# Reading an antibody interface on a Digenea DPF motif protein

The starting design is an antibody Fv that sits across several strands and an adjoining loop of cysteine-rich DPF motif domain-containing protein 1 from Digenea.

Target: MSSNIGQELFHCGVCNFKIRYDYKGDSPPFFKKDVKLLEEAYCIRDPFADDNLGGIILGGDCNRCGRCVCVSQSCSSYYLKRYCRNCSKDINDDSAS

Starting Fv: VH: EVQLVESGGGLVQPGGSLRLSCAASGFDLSKEFIHWVRQAPGQGLEWVAYIFPIVDRGSYADSVKGRFTISADTSKNTAYLQMNSLRAEDTAVYYCARLFNPSLYDPDYDAEDYWGQGTLVTVSS VL: DIQMTQSPSSLSASVGDRVTITCRASQSIGSYLAWYQQKPGKAPKLLIYSASSLASGVPSRFSGSRSGTDFTLTISSLQPEDFATYYCQQYYRYAPPLTFGQGTKVEIK

Computed backbone of the complex, before any changes:
């Protein structure tokens, strides 16, 4: 079970992008105070921003199939919730967006 | 075979503009932190900016904020540094680089940097 | 910004000498310290990362160590190809931006 804070590995299941992440959850401690994300995300501290308040969202778990996916448009889409590319096609086909 | 190739340097007058390119081959630039590092003649290394294209995130050294803009075109596997309002103190060789950082990268990454050969920017009247 | 203070600024040494270069960080950076070699007209080359780990393809005569905020690069037996300027560089994620030491030029006698 991954912790919400740590150097565990983020791994996109679509493009195989891998990077260590600092936090998984909806309240990353290194974004601006009082930031609450609309859904859980994998986040890193911006390692090069001069105030450490520019946290970066890497991706999240697909809201349909649970696959971990990065934010690249070729790997996932975000519309209120994140869906992998494959599940995003299904959601668009099944409903008016 | 990994390569980074800078281009776009040249002679420009103070107040002028240049756009530098950093073309990558042998790896996916969009999945990396790509840096610009400059070196004035006879001087040490100075970090300038980075871009992390997959999340469209970048940041700048204070000396260039508001004047320089970093970007990437992932379809061309290329990063760019747009330099405006150039000053004499911007005269330098500009390198693009992917710097190894084991706290960021997968443990299976080779422990090595990738650097281009540099492109010279001269800002002179 | 974290200041990286490198010493000496230059040194002269003979082939076969043991060479030591030091770098001090103005605050704690853990072991997030790299050493670079740069030859004239060339881009920097990574030698050491994480204070003491050799980068890929770097000869074992190079070594690095840390004591608190003091970092040392050692060349155990200087070779002719080691004439270069050496830079330390911190990459501690809580101390952006990246900063380099001012460099140490190693010249042959």
């Amino acid at each position: 079970m991954s912790s919400n804070i740590g150097q565990e590995l983020f791994h996109c299941g679509v493009c195989n992008f891998k990077i260590r992440y600092d936090y998984k959850g909806d309240s990353p401690p290194f974004f601006k105070k009082d930031v609450k994300l609309l859904e859980e995300a994998y986040c890193i501290r911006d390692p090069f921003a001069d105030d450490n308040l520019g946290g970066i969202i890497l991706g999240g778990d697909c809201n349909r199939c649970g696959r971990c996916v990065c934010v690249s448009q070729s790997c996932s889409s975000y519309y209120l919730k994140r869906y992998c590319r494959n599940c995003s096609k299904d959601i668009n086909d099944d409903s008016a967006s | 075979e990994v390569q980074l190739v800078e281009s776009g340097g040249g002679l420009v007058q103070p107040g002028g503009s240049l756009r530098l390119s950093c073309a990558a081959s042998g790896f996916d630039l969009s999945k990396e932190f790509i840096h610009w590092v400059r070196q004035a003649p006879g001087q040490g290394l100075e970090w300038v900016a980075y871009i992390f294209p997959i999340v469209d995130r970048g940041s700048y050294a204070d000396s260039v904020k508001g004047r320089f803009t970093i970007s990437a075109d992932t379809s061309k596997n290329t990063a760019y540094l747009q330099m405006n309002s150039l000053r004499a103190e911007d005269t330098a060789v500009y390198y693009c680089a992917r710097l190894f950082n084991p706290s960021l990268y997968d443990p299976d990454y080779d422990a090595e940097d990738y650097w281009g050969q540099g492109t010279l920017v001269t800002v002179s009247s | 910004d974290i200041q990286m203070t490198q010493s000496p600024s230059s040194l002269s040494a003979s082939v076969g000498d043991r060479v030591t270069i030091t770098c001090r960080a103005s605050q704690s950076i853990g072991s997030y310290l790299a050493w670079y070699q740069q030859k004239p007209g060339k881009a920097p080359k990574l030698l050491i990362y994480s204070a003491s780990s050799l980068a890929s393809g770097v000869p074992s005569r190079f070594s690095g160590s840390r004591s608190g905020t003091d970092f040392t690069l050692t060349i155990s037996s200087l070779q002719p190809e080691d004439f270069a300027t050496y830079y330390c560089q911190q990459y501690y994620r809580y101390a952006p931006p990246l900063t380099f030491g001012q460099g140490t030029k190693v010249e042959i006698k």

All structures here, and all verdicts on binding, are computed rather than measured. Numbering runs sequentially along each chain, without an antibody scheme.

Heavy-chain F33, H35, Y50 and L104 gather around target F48, along with light-chain P96 and L98. Heavy-chain Y50 and R57 engage target D46, other CDR-H2 residues cover target F17 and I56, and the CDR-H3 backbone hydrogen-bonds to target R20. Each candidate is compared with the parent sequence, meaning the best design so far.

## Along the target's acidic loop

Candidate 1 mutates heavy-chain S to L at position 59 and light-chain Y to D at position 94. The serine grazes target F48 and A49; the tyrosine hydrogen-bonds to target R45. Our model estimates that the pair boosts binding, so it becomes the parent sequence. Heavy-chain L59 rests against target A49 and L53, while light-chain D94 only brushes target R45. Either added nonpolar contact or complementary charge could be helping.

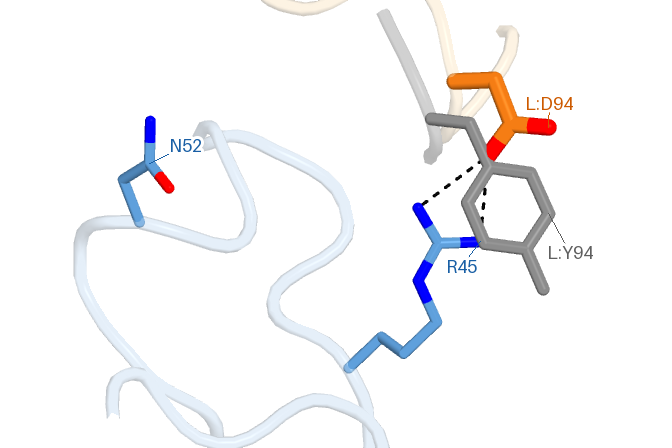
Light-chain Y to D at position 94 near target R45 and N52, with the old side chain gray, the new one orange and target residues blue. Only one of the repeated predictions is pictured each time, with dashes for its possible hydrogen bonds; the text follows the consensus of the predictions, so the two can differ.

Candidate 2 mutates heavy-chain L to S at position 59, against target A49 and L53, and light-chain D to S at position 94, near target R45. This is expected to weaken binding. Both serines make only glancing contact, so lost packing, lost charge or both may be responsible.

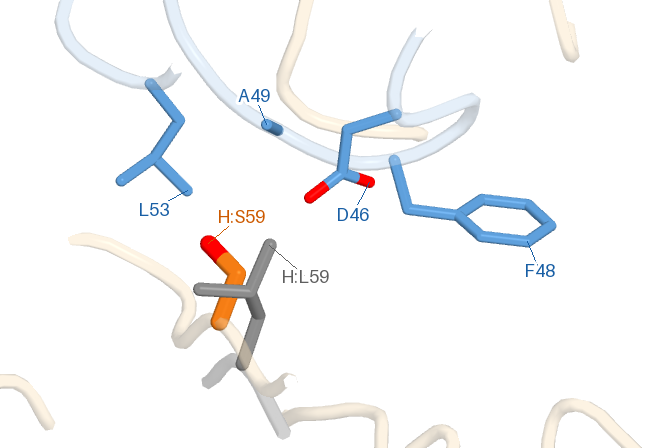
Heavy-chain L to S at position 59, with target A49 and L53.

Candidate 3 mutates heavy-chain R to Y at position 57. The arginine salt-bridges target D46 and hydrogen-bonds to the target backbone at L53 and G54. Honestly, the prediction looks like a step backward. Tyrosine still reaches target D46 and I56, but here that apparently cannot replace the salt bridge and backbone bonds.

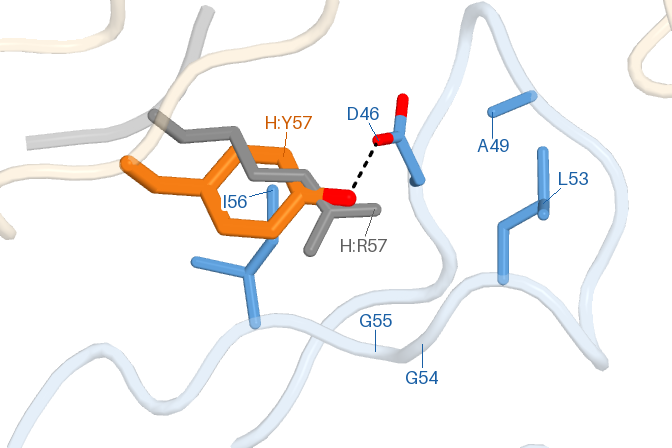
Heavy-chain R to Y at position 57, with target D46, L53, G54 and I56.

Candidate 4 mutates heavy-chain R to L at position 57, the partner of target D46, and heavy-chain S to L at position 103, whose backbone bonds to target Q7. With both in place, the binder is predicted to underperform the parent sequence. The pose shifts, and heavy-chain L103 meets target I19 and R20. Heavy-chain L57 keeps only target I56, suggesting that the lost polar contacts matter.

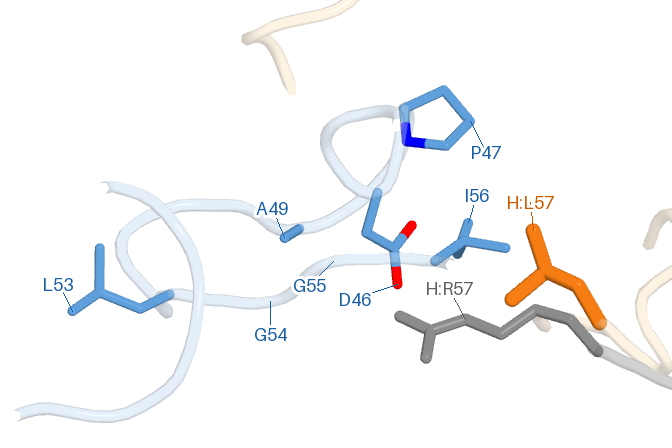
Heavy-chain R to L at position 57, with target D46 and I56.

Candidate 5 mutates heavy-chain Y to R at position 50 and light-chain R to I at position 93. The tyrosine contacts target D46 and F48; the arginine lies against target P47. Together, the changes sharply decrease predicted affinity. No reliable pose emerges, so contacts cannot explain the loss.

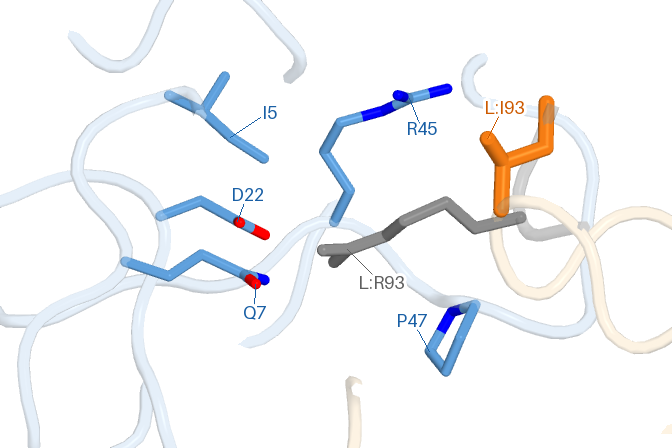
Light-chain R to I at position 93, laid onto the parent's pose, with target D22, R45 and P47.

## The hydrophobic surface from target F17 to F48

Candidate 6 mutates heavy-chain K to S at position 31, which touches target C15 and F17, and light-chain L to I at position 98, against target F48. Our model estimates diminished binding. Both target phenylalanines stay in contact, but the packing and backbone hydrogen bond at target C15 disappear, which may contribute.

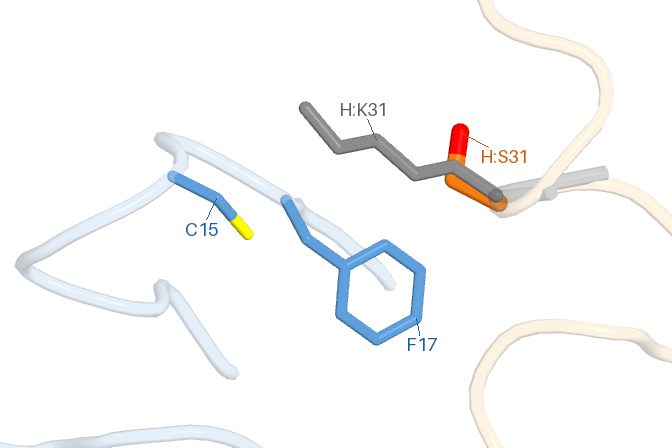
Heavy-chain K to S at position 31, with target C15 and F17.

Candidate 7 makes three heavy-chain mutations: F to L at position 52, I to F at position 54 and L to S at position 59. The old residues touch target F17 and I19, F17 and C70, and A49 and L53, respectively. The combination is expected to improve binding and becomes the parent sequence.

Heavy-chain F54 spreads across target F17, C70, V71 and S72, while heavy-chain L52 just grazes target I56. Heavy-chain S59 now hydrogen-bonds to target D46 and D51, which it does not do in candidate 2. Broader aromatic coverage and these new bonds are both plausible contributors, though neither is isolated.

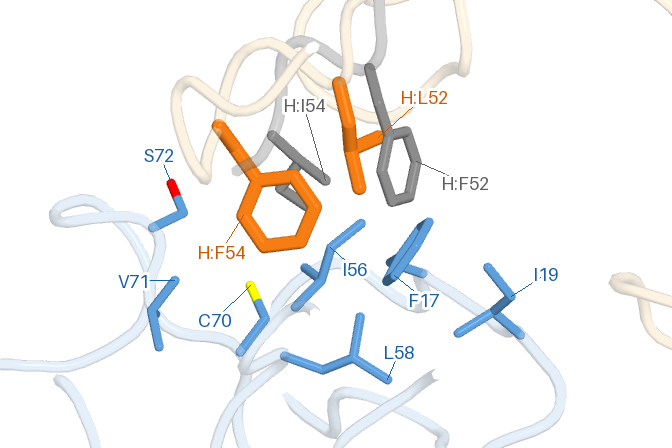
Heavy-chain I to F at position 54 and F to L at position 52, with target F17, I56, C70, V71 and S72.

Candidate 8 mutates heavy-chain L to V at position 104, where leucine touches target I19, P47 and F48. In the model, this mutant looks like a setback. Valine preserves the backbone bond to target R20 but loses target F48, probably because it is a carbon shorter.

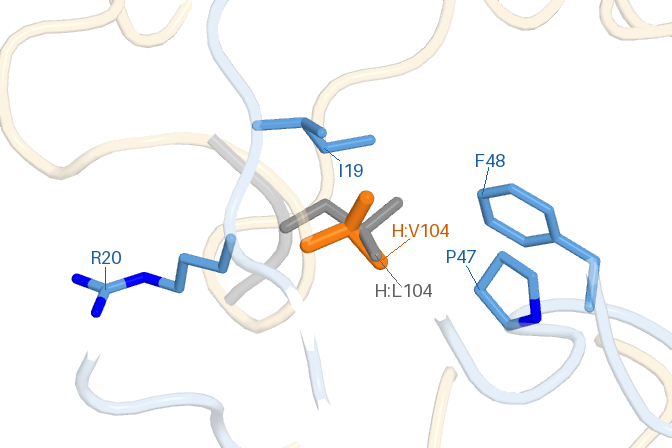
Heavy-chain L to V at position 104, with target I19, R20, P47 and F48.

## CDR-H2 around target D46

Candidate 9 mutates heavy-chain Y to W at position 50, L to V at position 52 and P to W at position 107. The tyrosine engages target D46 and F48, the leucine skims target I56, and the proline rests on target R20. With these in place, the binder is predicted to fall far below the parent sequence. Its placement is too uncertain to read contacts from.

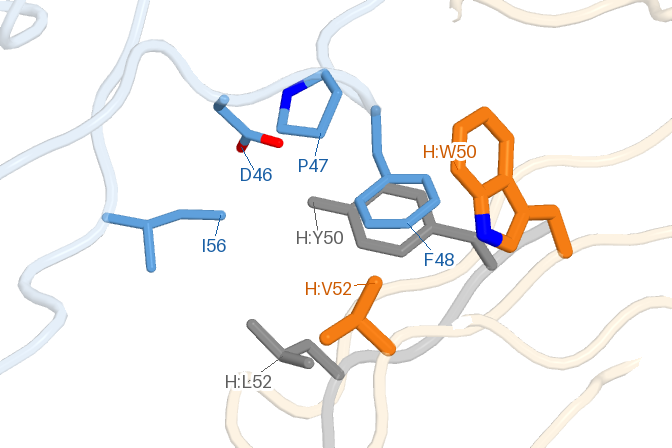
Heavy-chain Y to W at position 50 and L to V at position 52, with target D46, F48 and I56.

Candidate 10 mutates heavy-chain Y to A at position 50, R to V at position 57 and Y to H at position 105. The first two old residues bond to target D46, and the third's backbone bonds to target R20. These changes greatly decrease computed affinity. The Fv shifts: alanine grazes target F48, valine meets target F48 and I56, and histidine finds no steady partner. Stripping partners from target D46 is a likely cost.

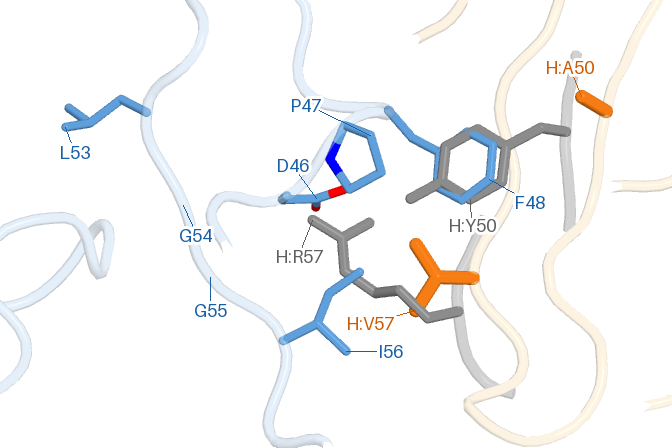
Heavy-chain R to V at position 57 and Y to A at position 50, with target D46, F48 and I56.

Candidate 11 mutates only heavy-chain Y to W at position 50, beside target D46 and F48. Our model estimates much weaker binding. Tryptophan contacts target P47 and F48 but loses the D46 hydrogen bond, the pose moves, and heavy-chain H35 and W47 come away from target F48. The site seems to need tyrosine's particular size and hydroxyl.

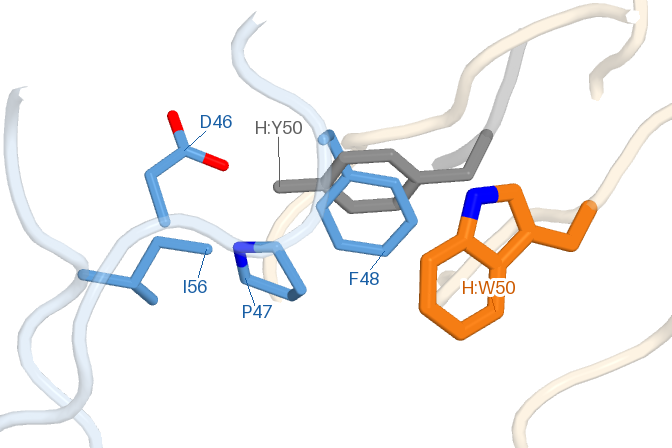
Heavy-chain Y to W at position 50, with target D46, P47 and F48.

Candidate 12 mutates heavy-chain R to Y at position 57, where arginine now salt-bridges target D46 and D51 and bonds to the backbone of target G55. This is expected to improve binding, and it becomes the parent sequence. Tyrosine hydrogen-bonds to target D46 and the backbone of L53 and G54, while lying along target N52, L53, G55 and I56. The same mutation lacks those backbone bonds in candidate 3, so the intervening CDR-H2 changes probably let the ring seat differently.

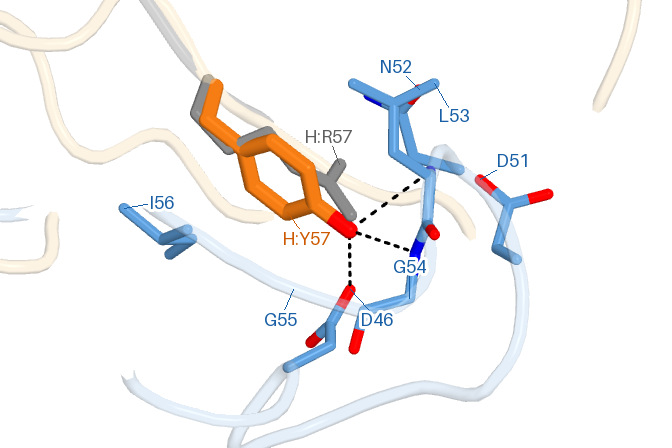
Heavy-chain R to Y at position 57, with target D46 and D51 through I56.

## The CDR3 loops and the flanking patch

Candidate 13 mutates heavy-chain S to D at position 103, light-chain D to S at position 94 and light-chain L to F at position 98. In order, the old residues graze target R20, salt-bridge target R45, and hold target F48 through packing and a backbone bond. Honestly, the modelled mutant looks like a step down. The new aspartate adds little contact, and the phenylalanine still touches target F48, but the salt bridge and backbone bond vanish. Either loss could matter.

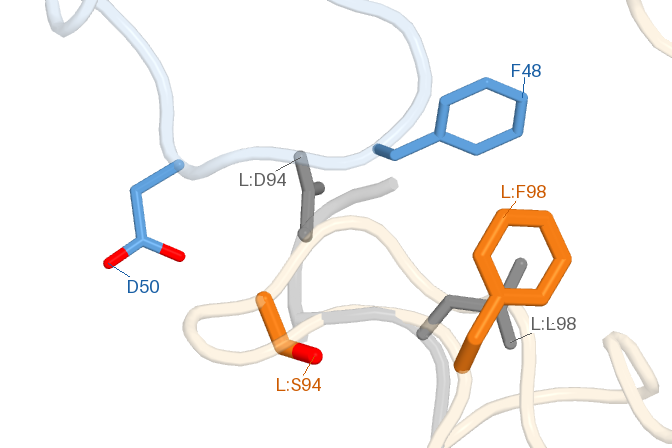
Light-chain D to S at position 94 and L to F at position 98, with target F48 and D50 and the old binder laid onto the new pose.

Candidate 14 mutates heavy-chain N to D at position 101, heavy-chain S to D at position 103 and light-chain L to F at position 98. The asparagine and serine skim target F48 and R20, respectively; the leucine holds target F48. With these in place, the binder is predicted to underperform the parent sequence badly. Heavy-chain D101 has no stable contact, heavy-chain D103 touches target I5, and light-chain F98 again lacks the backbone bond. Unpaired negative charges may add to the penalty.

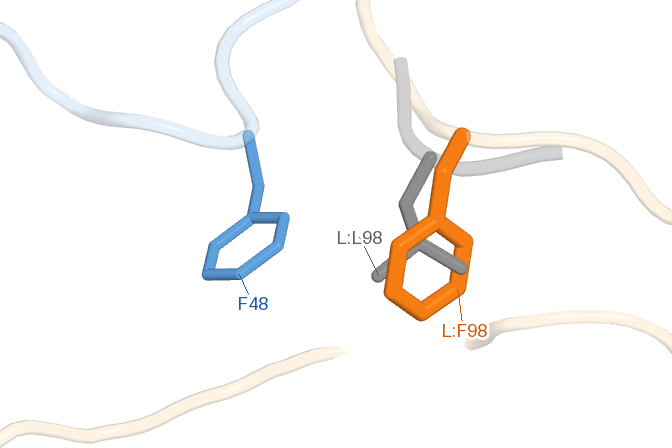
Light-chain L to F at position 98, with target F48.

Candidate 15 mutates heavy-chain F to I at position 54, which covers target F17 and C70 through S72, and heavy-chain P to D at position 102, which brushes target R20. The pair decreases predicted affinity. Aspartate remains peripheral, while isoleucine loses target V71 and S72, consistent with this patch preferring a broad ring.

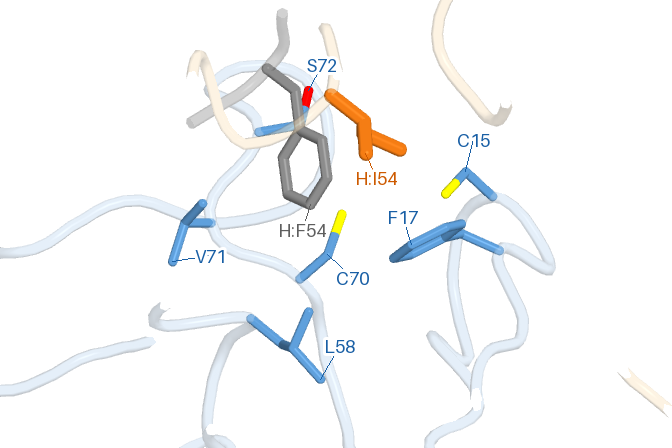
Heavy-chain F to I at position 54, with target F17, C70, V71 and S72.

Candidate 16 mutates heavy-chain L to Y at position 104 and light-chain L to T at position 98. Both leucines touch target F48, and their backbones bond to target R20 and F48, respectively. Our model estimates greatly diminished binding. Tyrosine keeps only target I19, threonine still touches target F48, and both backbone bonds are gone. The leucines' shape probably helps keep those backbones aligned.

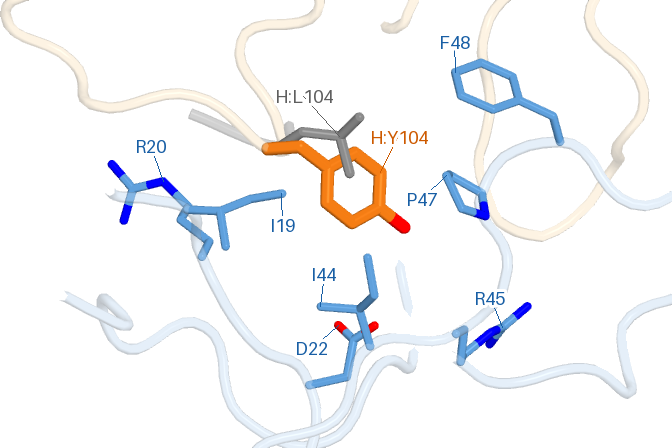
Heavy-chain L to Y at position 104, with target I19, R20, P47 and F48.

## The whole interface

Candidate 12 is the overall best, with a confidently modelled interface and far better predicted binding than the start. It carries heavy-chain F to L at position 52, I to F at position 54 and R to Y at position 57, plus light-chain Y to D at position 94. Heavy-chain position 59 is back to serine.

Final Fv: VH: EVQLVESGGGLVQPGGSLRLSCAASGFDLSKEFIHWVRQAPGQGLEWVAYILPFVDYGSYADSVKGRFTISADTSKNTAYLQMNSLRAEDTAVYYCARLFNPSLYDPDYDAEDYWGQGTLVTVSS VL: DIQMTQSPSSLSASVGDRVTITCRASQSIGSYLAWYQQKPGKAPKLLIYSASSLASGVPSRFSGSRSGTDFTLTISSLQPEDFATYYCQQYYRDAPPLTFGQGTKVEIK

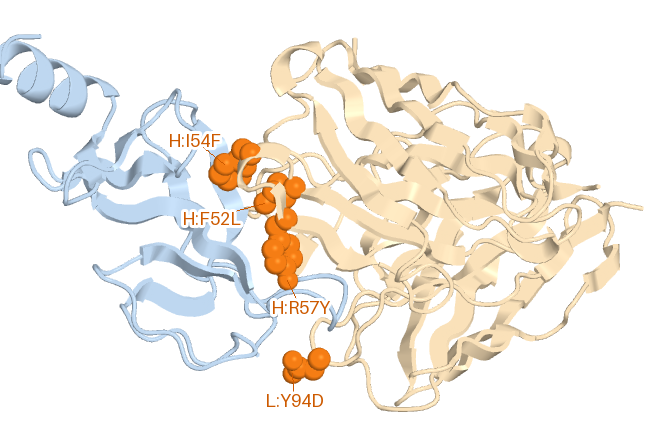
The final complex, with the target pale blue, the binder pale orange and side chains that differ from the start as orange spheres.

The predictions favor a snug hydrophobic fit around target F48, with leucines at heavy-chain 104 and light-chain 98 and their backbone bonds intact. For target D46, they favor hydroxyls from heavy-chain Y50, Y57 and S59, although Y57 pays off only in the remodelled CDR-H2. They also lean toward phenylalanine at heavy-chain 54, over target F17 and C70, and aspartate at light-chain 94, opposite target R45; neither is tested alone.

They argue against shortening heavy-chain L104, putting an aliphatic residue at heavy-chain 57 or adding aspartates at heavy-chain 101 to 103, though the last two appear only in combinations. Above all, they favor keeping heavy-chain Y50, since every candidate that replaces it is predicted to bind far worse.